# Reading mutations in a minibinder against a potassium transporter component

The starting design is a helical minibinder of 91 residues, set against the peripheral membrane component of a potassium transporter. Every structure and binding outcome here is computed, and none is measured.

Target sequence: MLTKEVETDPAESAADLLDIHTERLKVRGGSSVCGQSLRAINLRARVGASVIGIERQGATQVNPTADDTLEAGDVVLVLGDDEQIERTRVLLA

Starting design: HLKKLSEKDLEQAGFVLLEVAAGNFPISKEKGKKLIDIFKVNGIIKPEENEEMEKGPIEYLKKNAKKILEAIFKKRPGLFSLKQRYKNILN

Computed backbone of the complex, before any changes:
């Protein structure tokens, strides 16, 4: 059985102190979210994470609208804790 | 002297604040207090502001979010993604 983490020198990063960070997650081609609007997906209600941006073809949109759809190859910028981010990763896979 | 957050870490703290203030991402009072402390250590909030938290750290963050975010942008003007989201959902 592996313990989770050994006490280290305090990091002053927001991610280390809050256990909340941003993560870039790729939309896989087989994901059920492909072709769905952000409104329909509603990540907040499903996994508790917040979508704060979408990267498509190297361009980042930091204010996606509820009518924007996700497509394979999109990179979604997600705010959440480790568990919320992992749930999002599974959903987008 | 006080430790500075990296630009990435300050941007992340700014996104947490923005999403909390907009009602998009709830956090605990404990995490709200830690976020306030982060801003104090980084000179975004004055150390004496503790007396203004009588309603709790979440209400303080929501009340002062615009002020705090604008102070972040003054300290780090290159946080364009955060600034753009701020303008669209809080400002």
């Amino acid at each position: 059985m592996l313990t989770k983490e050994v006490e280290t020198d305090p990091a002053e990063s927001a991610a280390d102190l809050l256990d909340i960070h941003t993560e870039r997650l790729k939309v896989r081609g087989g994901s059920s979210v492909c072709g769905q609007s952000l409104r329909a997906i509603n990540l907040r209600a499903r996994v508790g994470a917040s979508v704060i941006g979408i990267e498509r073809q190297g361009a980042t949109q930091v204010n996606p609208t509820a009518d924007d759809t996700l497509e394979a190859g999109d990179v979604v910028l997600v705010l959440g804790d480790d568990e919320q981010i992992e749930r999002t990763r599974v959903l987008l896979a | 002297h006080l430790k500075k957050l990296s630009e990435k870490d300050l941007e992340q703290a700014g996104f947490v604040l923005l999403e909390v203030a907009a009602g998009n991402f709830p956090i605990s009072k404990e995490k709200g207090k830690k976020l306030i402390d982060i801003f104090k250590v980084n000179g975004i909030i004055k150390p004496e502001e503790n007396e203004e938290m009588e309603k709790g750290p979440i209400e303080y963050l929501k009340k002062n979010a615009k002020k705090i975010l604008e102070a972040i942008f003054k300290k780090r003007p290159g946080l364009f993604s955060l600034k753009q989201r701020y303008k669209n959902i809080l400002n």

The binder's first helix lies across the target's strands, with binder Phe15 and Glu19 on target Ile52. In the following loop, binder Phe25 rests against target Ile20, Leu79, Gly80 and Gln84. The second helix covers target Leu18, and the fifth reaches target Val62 and Asn63.

Each mutant is made from the parent, the best binder so far, and compared with it. Residues belong to the binder unless marked as the target's.

## L5F+L35E

Q: Leu5, in the opening loop, touches target Ser13, and Leu35, in the second helix, touches target Leu18. What do phenylalanine and glutamate do there?

A: The predicted effect is neutral, so the parent stays. Phe5 adds target Ala14, and Glu35 still meets target Leu18, perhaps through the nonpolar stem of its side chain.

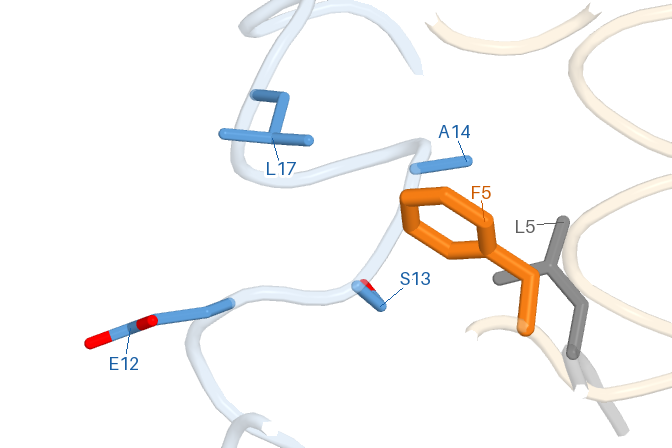
L5F near target Ser13 and Ala14, with the old side chain gray, the new one orange and target residues blue. These views use one predicted model apiece and draw its polar contacts as dashes; the text follows the consensus of the predictions, so the two can differ.

## F15D+R85K

Q: Phe15 and the fifth helix's Arg85 both contact target Ile52, and Arg85 hydrogen-bonds to the target's Asn63 and Val62 backbone. How do aspartate and lysine compare?

A: The mutant scores below the parent. Asp15 stays against target Ile52, while Lys85 only touches target Val62. Charge beside a hydrophobic patch and the lost hydrogen bonds could both contribute.

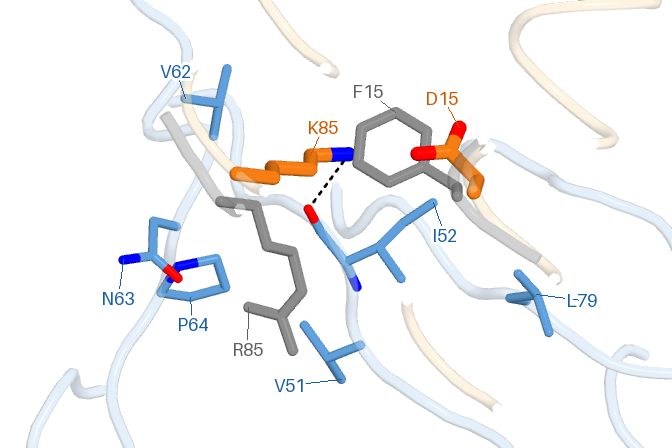
F15D and R85K with target Ile52, Val62 and Asn63.

## P26E

Q: Pro26, in the loop after the first helix, leans on target Arg44. What happens with glutamate?

A: Predicted affinity is higher, and P26E is carried forward. Glu26 makes no lasting contact, but the Gly23 backbone now hydrogen-bonds to target Arg44, and Phe25 reaches target Gly48 and Ala49. Removing proline may let the loop settle, and negative charge may suit the nearby arginine.

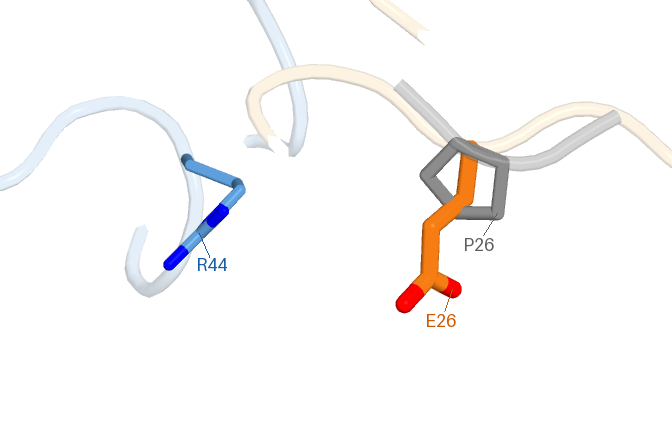
P26E beside target Arg44.

## A13L+F15Y

Q: In the first helix, Ala13 has no stable contact and Phe15 touches target Ile52. What follows from enlarging both?

A: This mutant is more likely to bind, by the model, and becomes the parent. Leu13 reaches target Ala14 and Leu18, while Tyr15 spans target Ile52 and Leu79. Broader hydrophobic coverage is a plausible reason, though this pair alone cannot divide the credit.

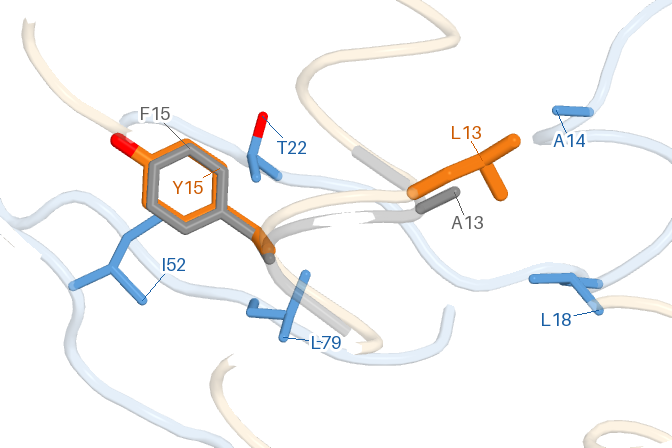
A13L and F15Y with target Ala14, Leu18, Ile52 and Leu79.

## E19Y+K31I

Q: Glu19 hydrogen-bonds to target Ser50, and Lys31, in the second helix, to the backbone of target Leu18. How do tyrosine and isoleucine fare?

A: The predicted effect is strongly negative. Tyr19 lies on target Ile52 and Leu79, and Ile31 on target Leu18 and Ile20, but both hydrogen bonds disappear. New backbone bonds elsewhere apparently fail to compensate.

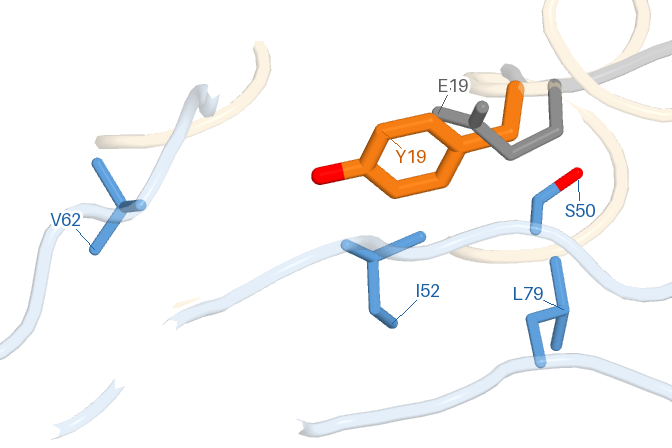
E19Y with target Ser50, Ile52 and Leu79.

## Q12T+Y15F

Q: Gln12, in the first helix, touches target His21 and hydrogen-bonds to target Thr22, while Tyr15 covers target Ile52 and Leu79. What if one shortens and the other loses its hydroxyl?

A: Predicted affinity is about the same, and the parent is kept. Thr12 moves to target Ala15, and Phe15 retains both partners. Neither the glutamine's bonds nor the hydroxyl seems essential.

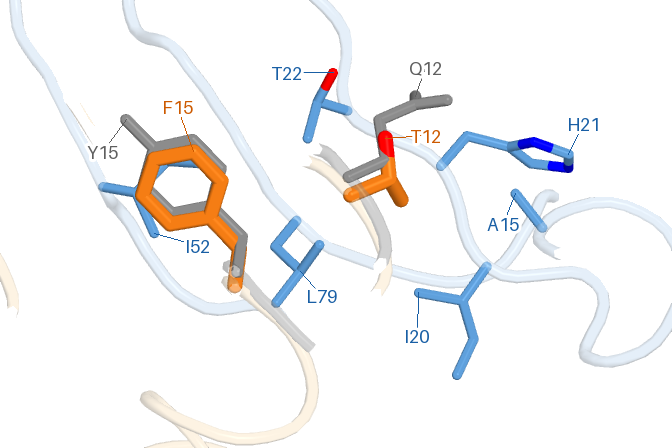
Q12T and Y15F with target Ala15, Thr22, Ile52 and Leu79.

## Y15F+K34F

Q: Tyr15 sits on target Ile52 and Leu79, and Lys34, in the second helix, grazes target Leu17 and Leu18. What if both become phenylalanine?

A: The result scores below the parent. Phe34 settles on both target leucines, but Leu13, Leu35 and Ile38 lose contacts with that helix, and Phe15 leaves target Leu79. Since Y15F is tolerated in the previous mutant, crowding by Phe34 is the likelier cause.

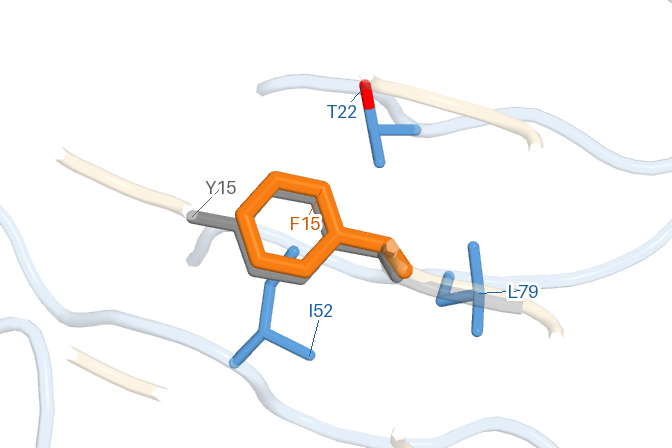
Y15F with target Thr22, Ile52 and Leu79.

## Q12I+Y15F

Q: Gln12 engages target His21 and Thr22, and Tyr15 target Ile52 and Leu79. How does isoleucine paired with phenylalanine do?

A: It scores level with the parent, which stays. Ile12 meets target Ala15, and Phe15 keeps the tyrosine's contacts, again suggesting that the ring matters more than its hydroxyl.

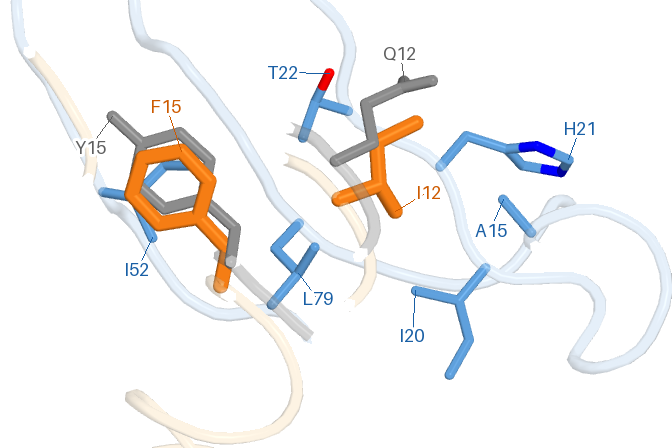
Q12I and Y15F with target Ala15, His21, Ile52 and Leu79.

## L5M+K31M

Q: Leu5 has no regular partner in this parent, while Lys31 touches target Leu18 and bonds to its backbone. What does methionine do at both?

A: Predicted affinity is lower. Met5 remains unengaged, and Met31 only brushes target Ile20. Methionine's side chain cannot donate lysine's hydrogen bond, which may explain the drop.

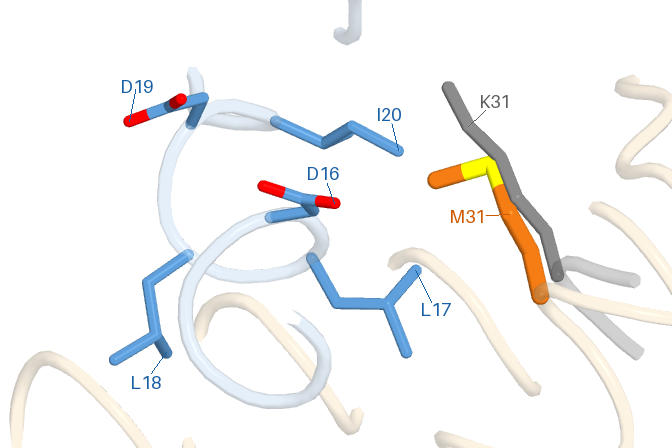
K31M with target Leu18, Asp19 and Ile20.

## G23Q+K31E

Q: The loop residue Gly23 bonds through its backbone to target Arg44, and Lys31 to the backbone of target Leu18. What comes of adding a side chain and reversing a charge?

A: The predicted effect is roughly neutral, leaving the parent in place. Gln23 keeps the backbone bond, while Glu31 merely skims target Leu18 and Ile20. Either the lysine's bond is dispensable or Gln23 offsets its loss.

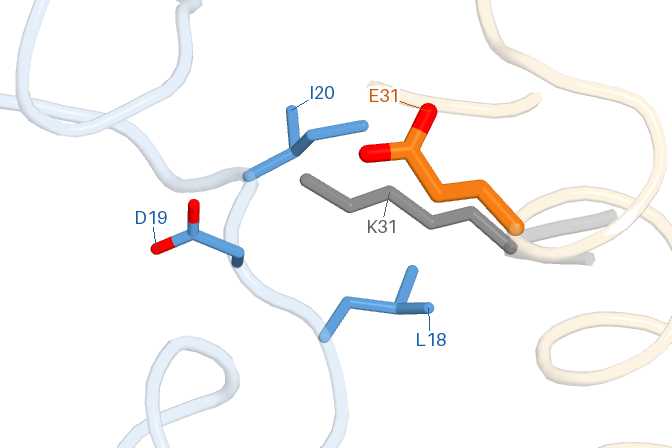
K31E with target Leu18, Asp19 and Ile20.

## R85Y

Q: In this parent, Arg85 touches only target Ile52. How does tyrosine compare?

A: The mutant is less likely to bind, by the model. Tyr85 contacts target Ile52, Val62 and Asn63, while Tyr15 slips off target Leu79. The wider contact at position 85 does not explain the result; arginine's charge or flexibility may matter.

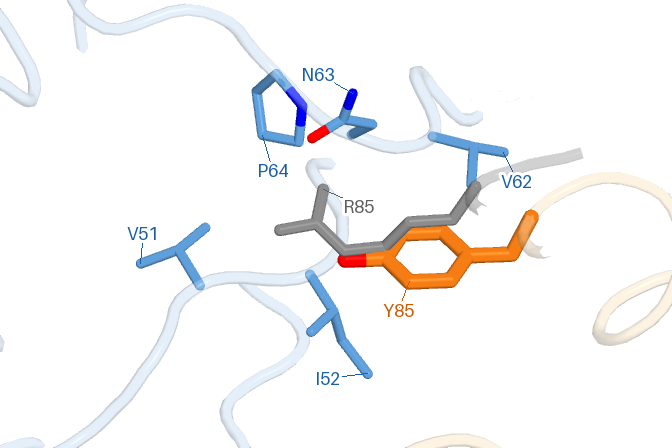
R85Y with target Ile52, Val62 and Asn63.

## V16R+F25S

Q: Val16, in the first helix, and Phe25 share target Ile20, and Phe25 also fills the area around target Ser50, Leu79 and Gly80. What happens with arginine and serine?

A: Predicted affinity is far lower, and the binder cannot be placed reliably. Two polar replacements probably dismantle a hydrophobic centre of the interface, although their separate effects are unknown.

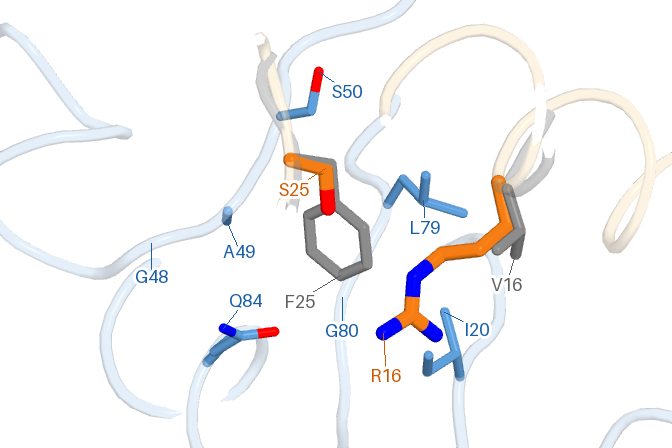
V16R and F25S laid onto the parent's pose, with target Ile20, Leu79 and Gly80.

## I27N+R85P

Q: The loop residue Ile27 lightly contacts target Ile20, and Arg85 rests on target Ile52. What do asparagine and proline bring?

A: The mutant scores far below the parent, and its placement is too uncertain to read contacts. Proline may disrupt the fifth helix, and asparagine may remove hydrophobic support from the loop.

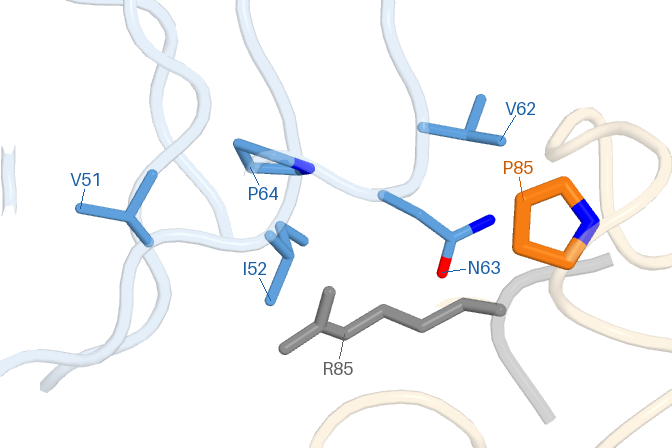
R85P laid onto the parent's pose, with target Ile52, Val62 and Asn63.

## Q12I+E19K

Q: Gln12 hydrogen-bonds to target Thr22, and Glu19 to target Ser50. How do isoleucine and lysine fare?

A: Binding is much less likely, by the model. Ile12 touches target Ala14, and Lys19 trades the serine bond for one to the backbone of target Val51. Because Q12I is tolerated alongside Y15F, suspicion falls on the charge reversal at position 19.

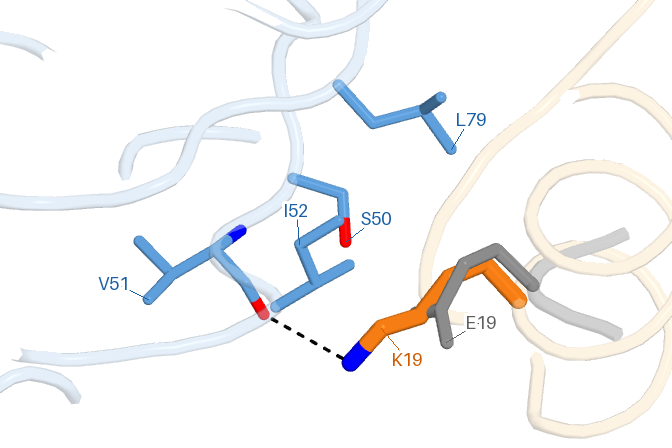
E19K with target Ser50, Val51 and Ile52.

## Q12I+G23Q

Q: Gln12 meets target His21 and Thr22, and the Gly23 backbone holds target Arg44. What happens when isoleucine and glutamine come together?

A: The predicted effect is positive, and this mutant becomes the parent. Ile12 lies against target Ala15 and His21, while Gln23 preserves the backbone bond. Nonpolar packing and a less flexible loop may both help, but neither mutation is tested alone.

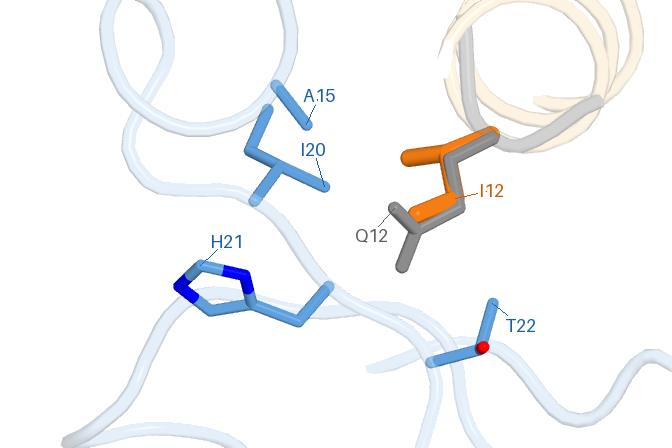
Q12I with target Ala15, His21 and Thr22.

## K3Y+L35Y

Q: Lys3, in the opening loop, touches target Ala11, and Leu35 touches target Leu18. What if both become tyrosine?

A: The pair scores below the parent. Tyr3 moves to target Leu17 and Tyr35 stays on target Leu18, but Lys31 loses its hold there and Leu5 leaves target Ala14. The rings may displace their neighbours.

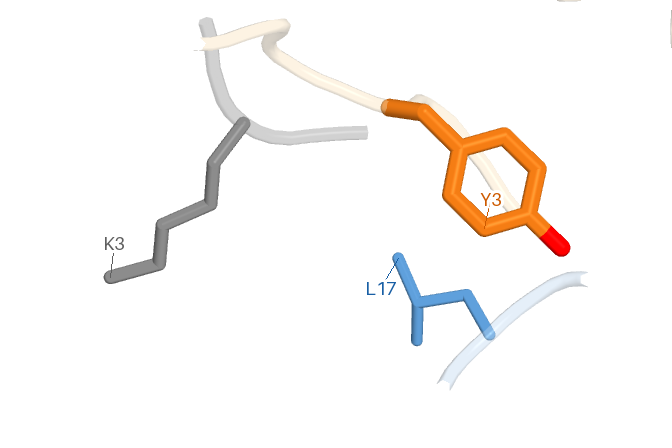
K3Y beside target Leu17, with the parent laid onto the mutant's pose.

## K3M

Q: What if Lys3, next to target Ala11, changes alone to methionine?

A: Predicted affinity hardly changes, so the parent remains. Met3 finds target Ala14 and Leu17 as Leu5 loses target Ala14, possibly an even exchange at the interface's edge.

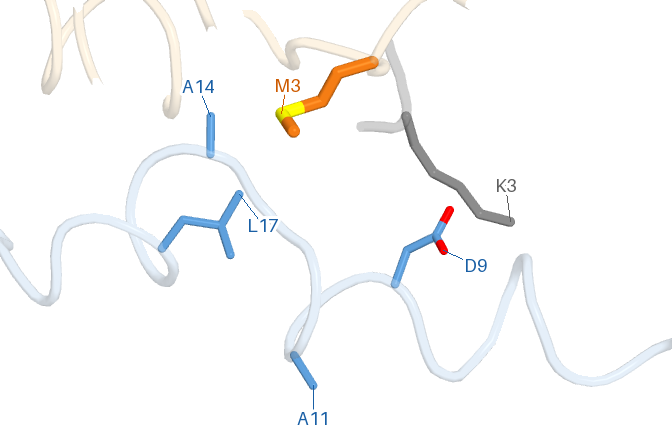
K3M with target Ala11, Ala14 and Leu17.

## L2I+F25W

Q: Leu2, in the opening loop, touches target Leu17, and Phe25 nestles among target Ile20, Ser50, Leu79 and Gly80. How do isoleucine and tryptophan compare?

A: The predicted effect is large and negative. Ile2 disengages, while Trp25 keeps the phenylalanine's partners and bonds to the backbone of target Gly48. These contacts hardly explain so large a drop, though the bigger ring may strain the fit.

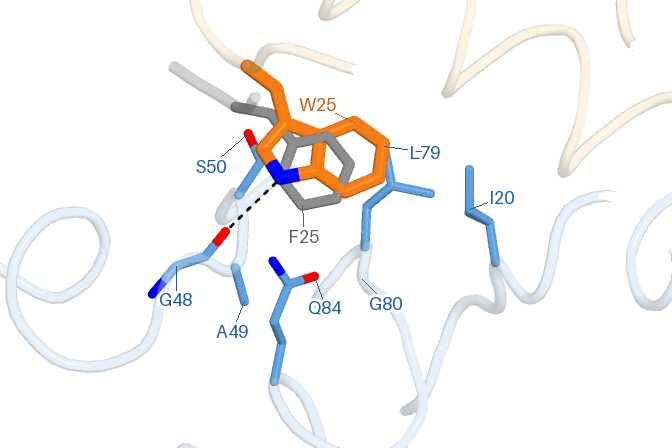
F25W with target Ile20, Gly48, Ser50 and Leu79.

## R85F

Q: Arg85 now touches target Ile52 and hydrogen-bonds to target Asn63. What does phenylalanine do?

A: Predicted affinity is much lower. Phe85 contacts target Ile52, Val62 and Asn63 without a hydrogen bond, and binder Gln84 loses target Val62. As with tyrosine, a ring seems a poor substitute for a long, charged hydrogen-bond donor.

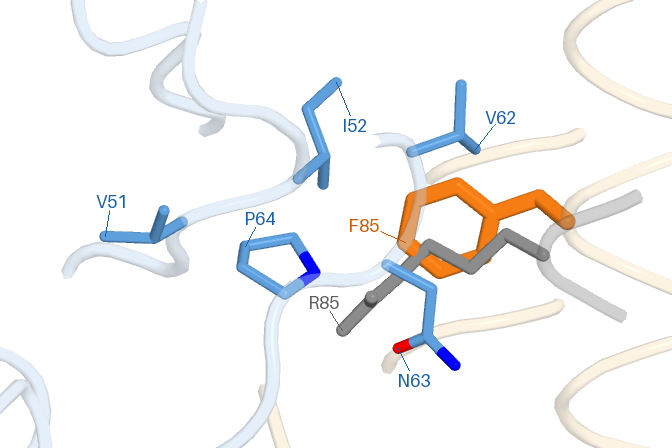
R85F with target Ile52, Val62 and Asn63.

## The final design

The best design carries Q12I+A13L+F15Y+G23Q+P26E. It scores far above the start, and its interface is predicted with confidence.

Final sequence: HLKKLSEKDLEILGYVLLEVAAQNFEISKEKGKKLIDIFKVNGIIKPEENEEMEKGPIEYLKKNAKKILEAIFKKRPGLFSLKQRYKNILN

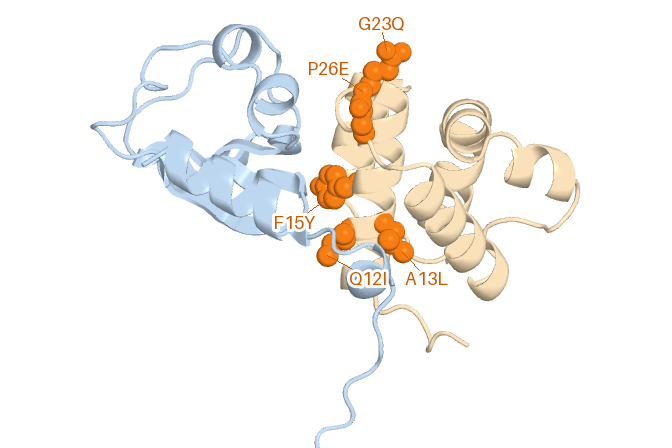
The final complex, with the target pale blue, the binder pale orange and side chains changed from the start as orange spheres.

## What this target wants

The predictions favor hydrophobic cover over target Ile20, Ile52 and Leu79, supplied by Val16, Phe25 and an aromatic ring at position 15. Leu13, Leu35 and Ile38 extend that cover over target Ala14, Leu17 and Leu18.

Among polar residues, they favor Glu19 facing target Ser50 and Arg85 near target Asn63. Lys31 at the backbone of target Leu18 looks useful, though less certainly. Near target Arg44, glutamate is preferred to proline at position 26, and Gln23 is favored in combination with Ile12. Positions 3, 5 and 12 appear tolerant.

The clearest thing to avoid is an aromatic replacement for Arg85. Paired mutations also argue against replacing Glu19 or Phe25, putting charge at positions 15 or 16, and crowding positions 34 or 35 with rings. Extra contacts alone do not guarantee higher predicted affinity.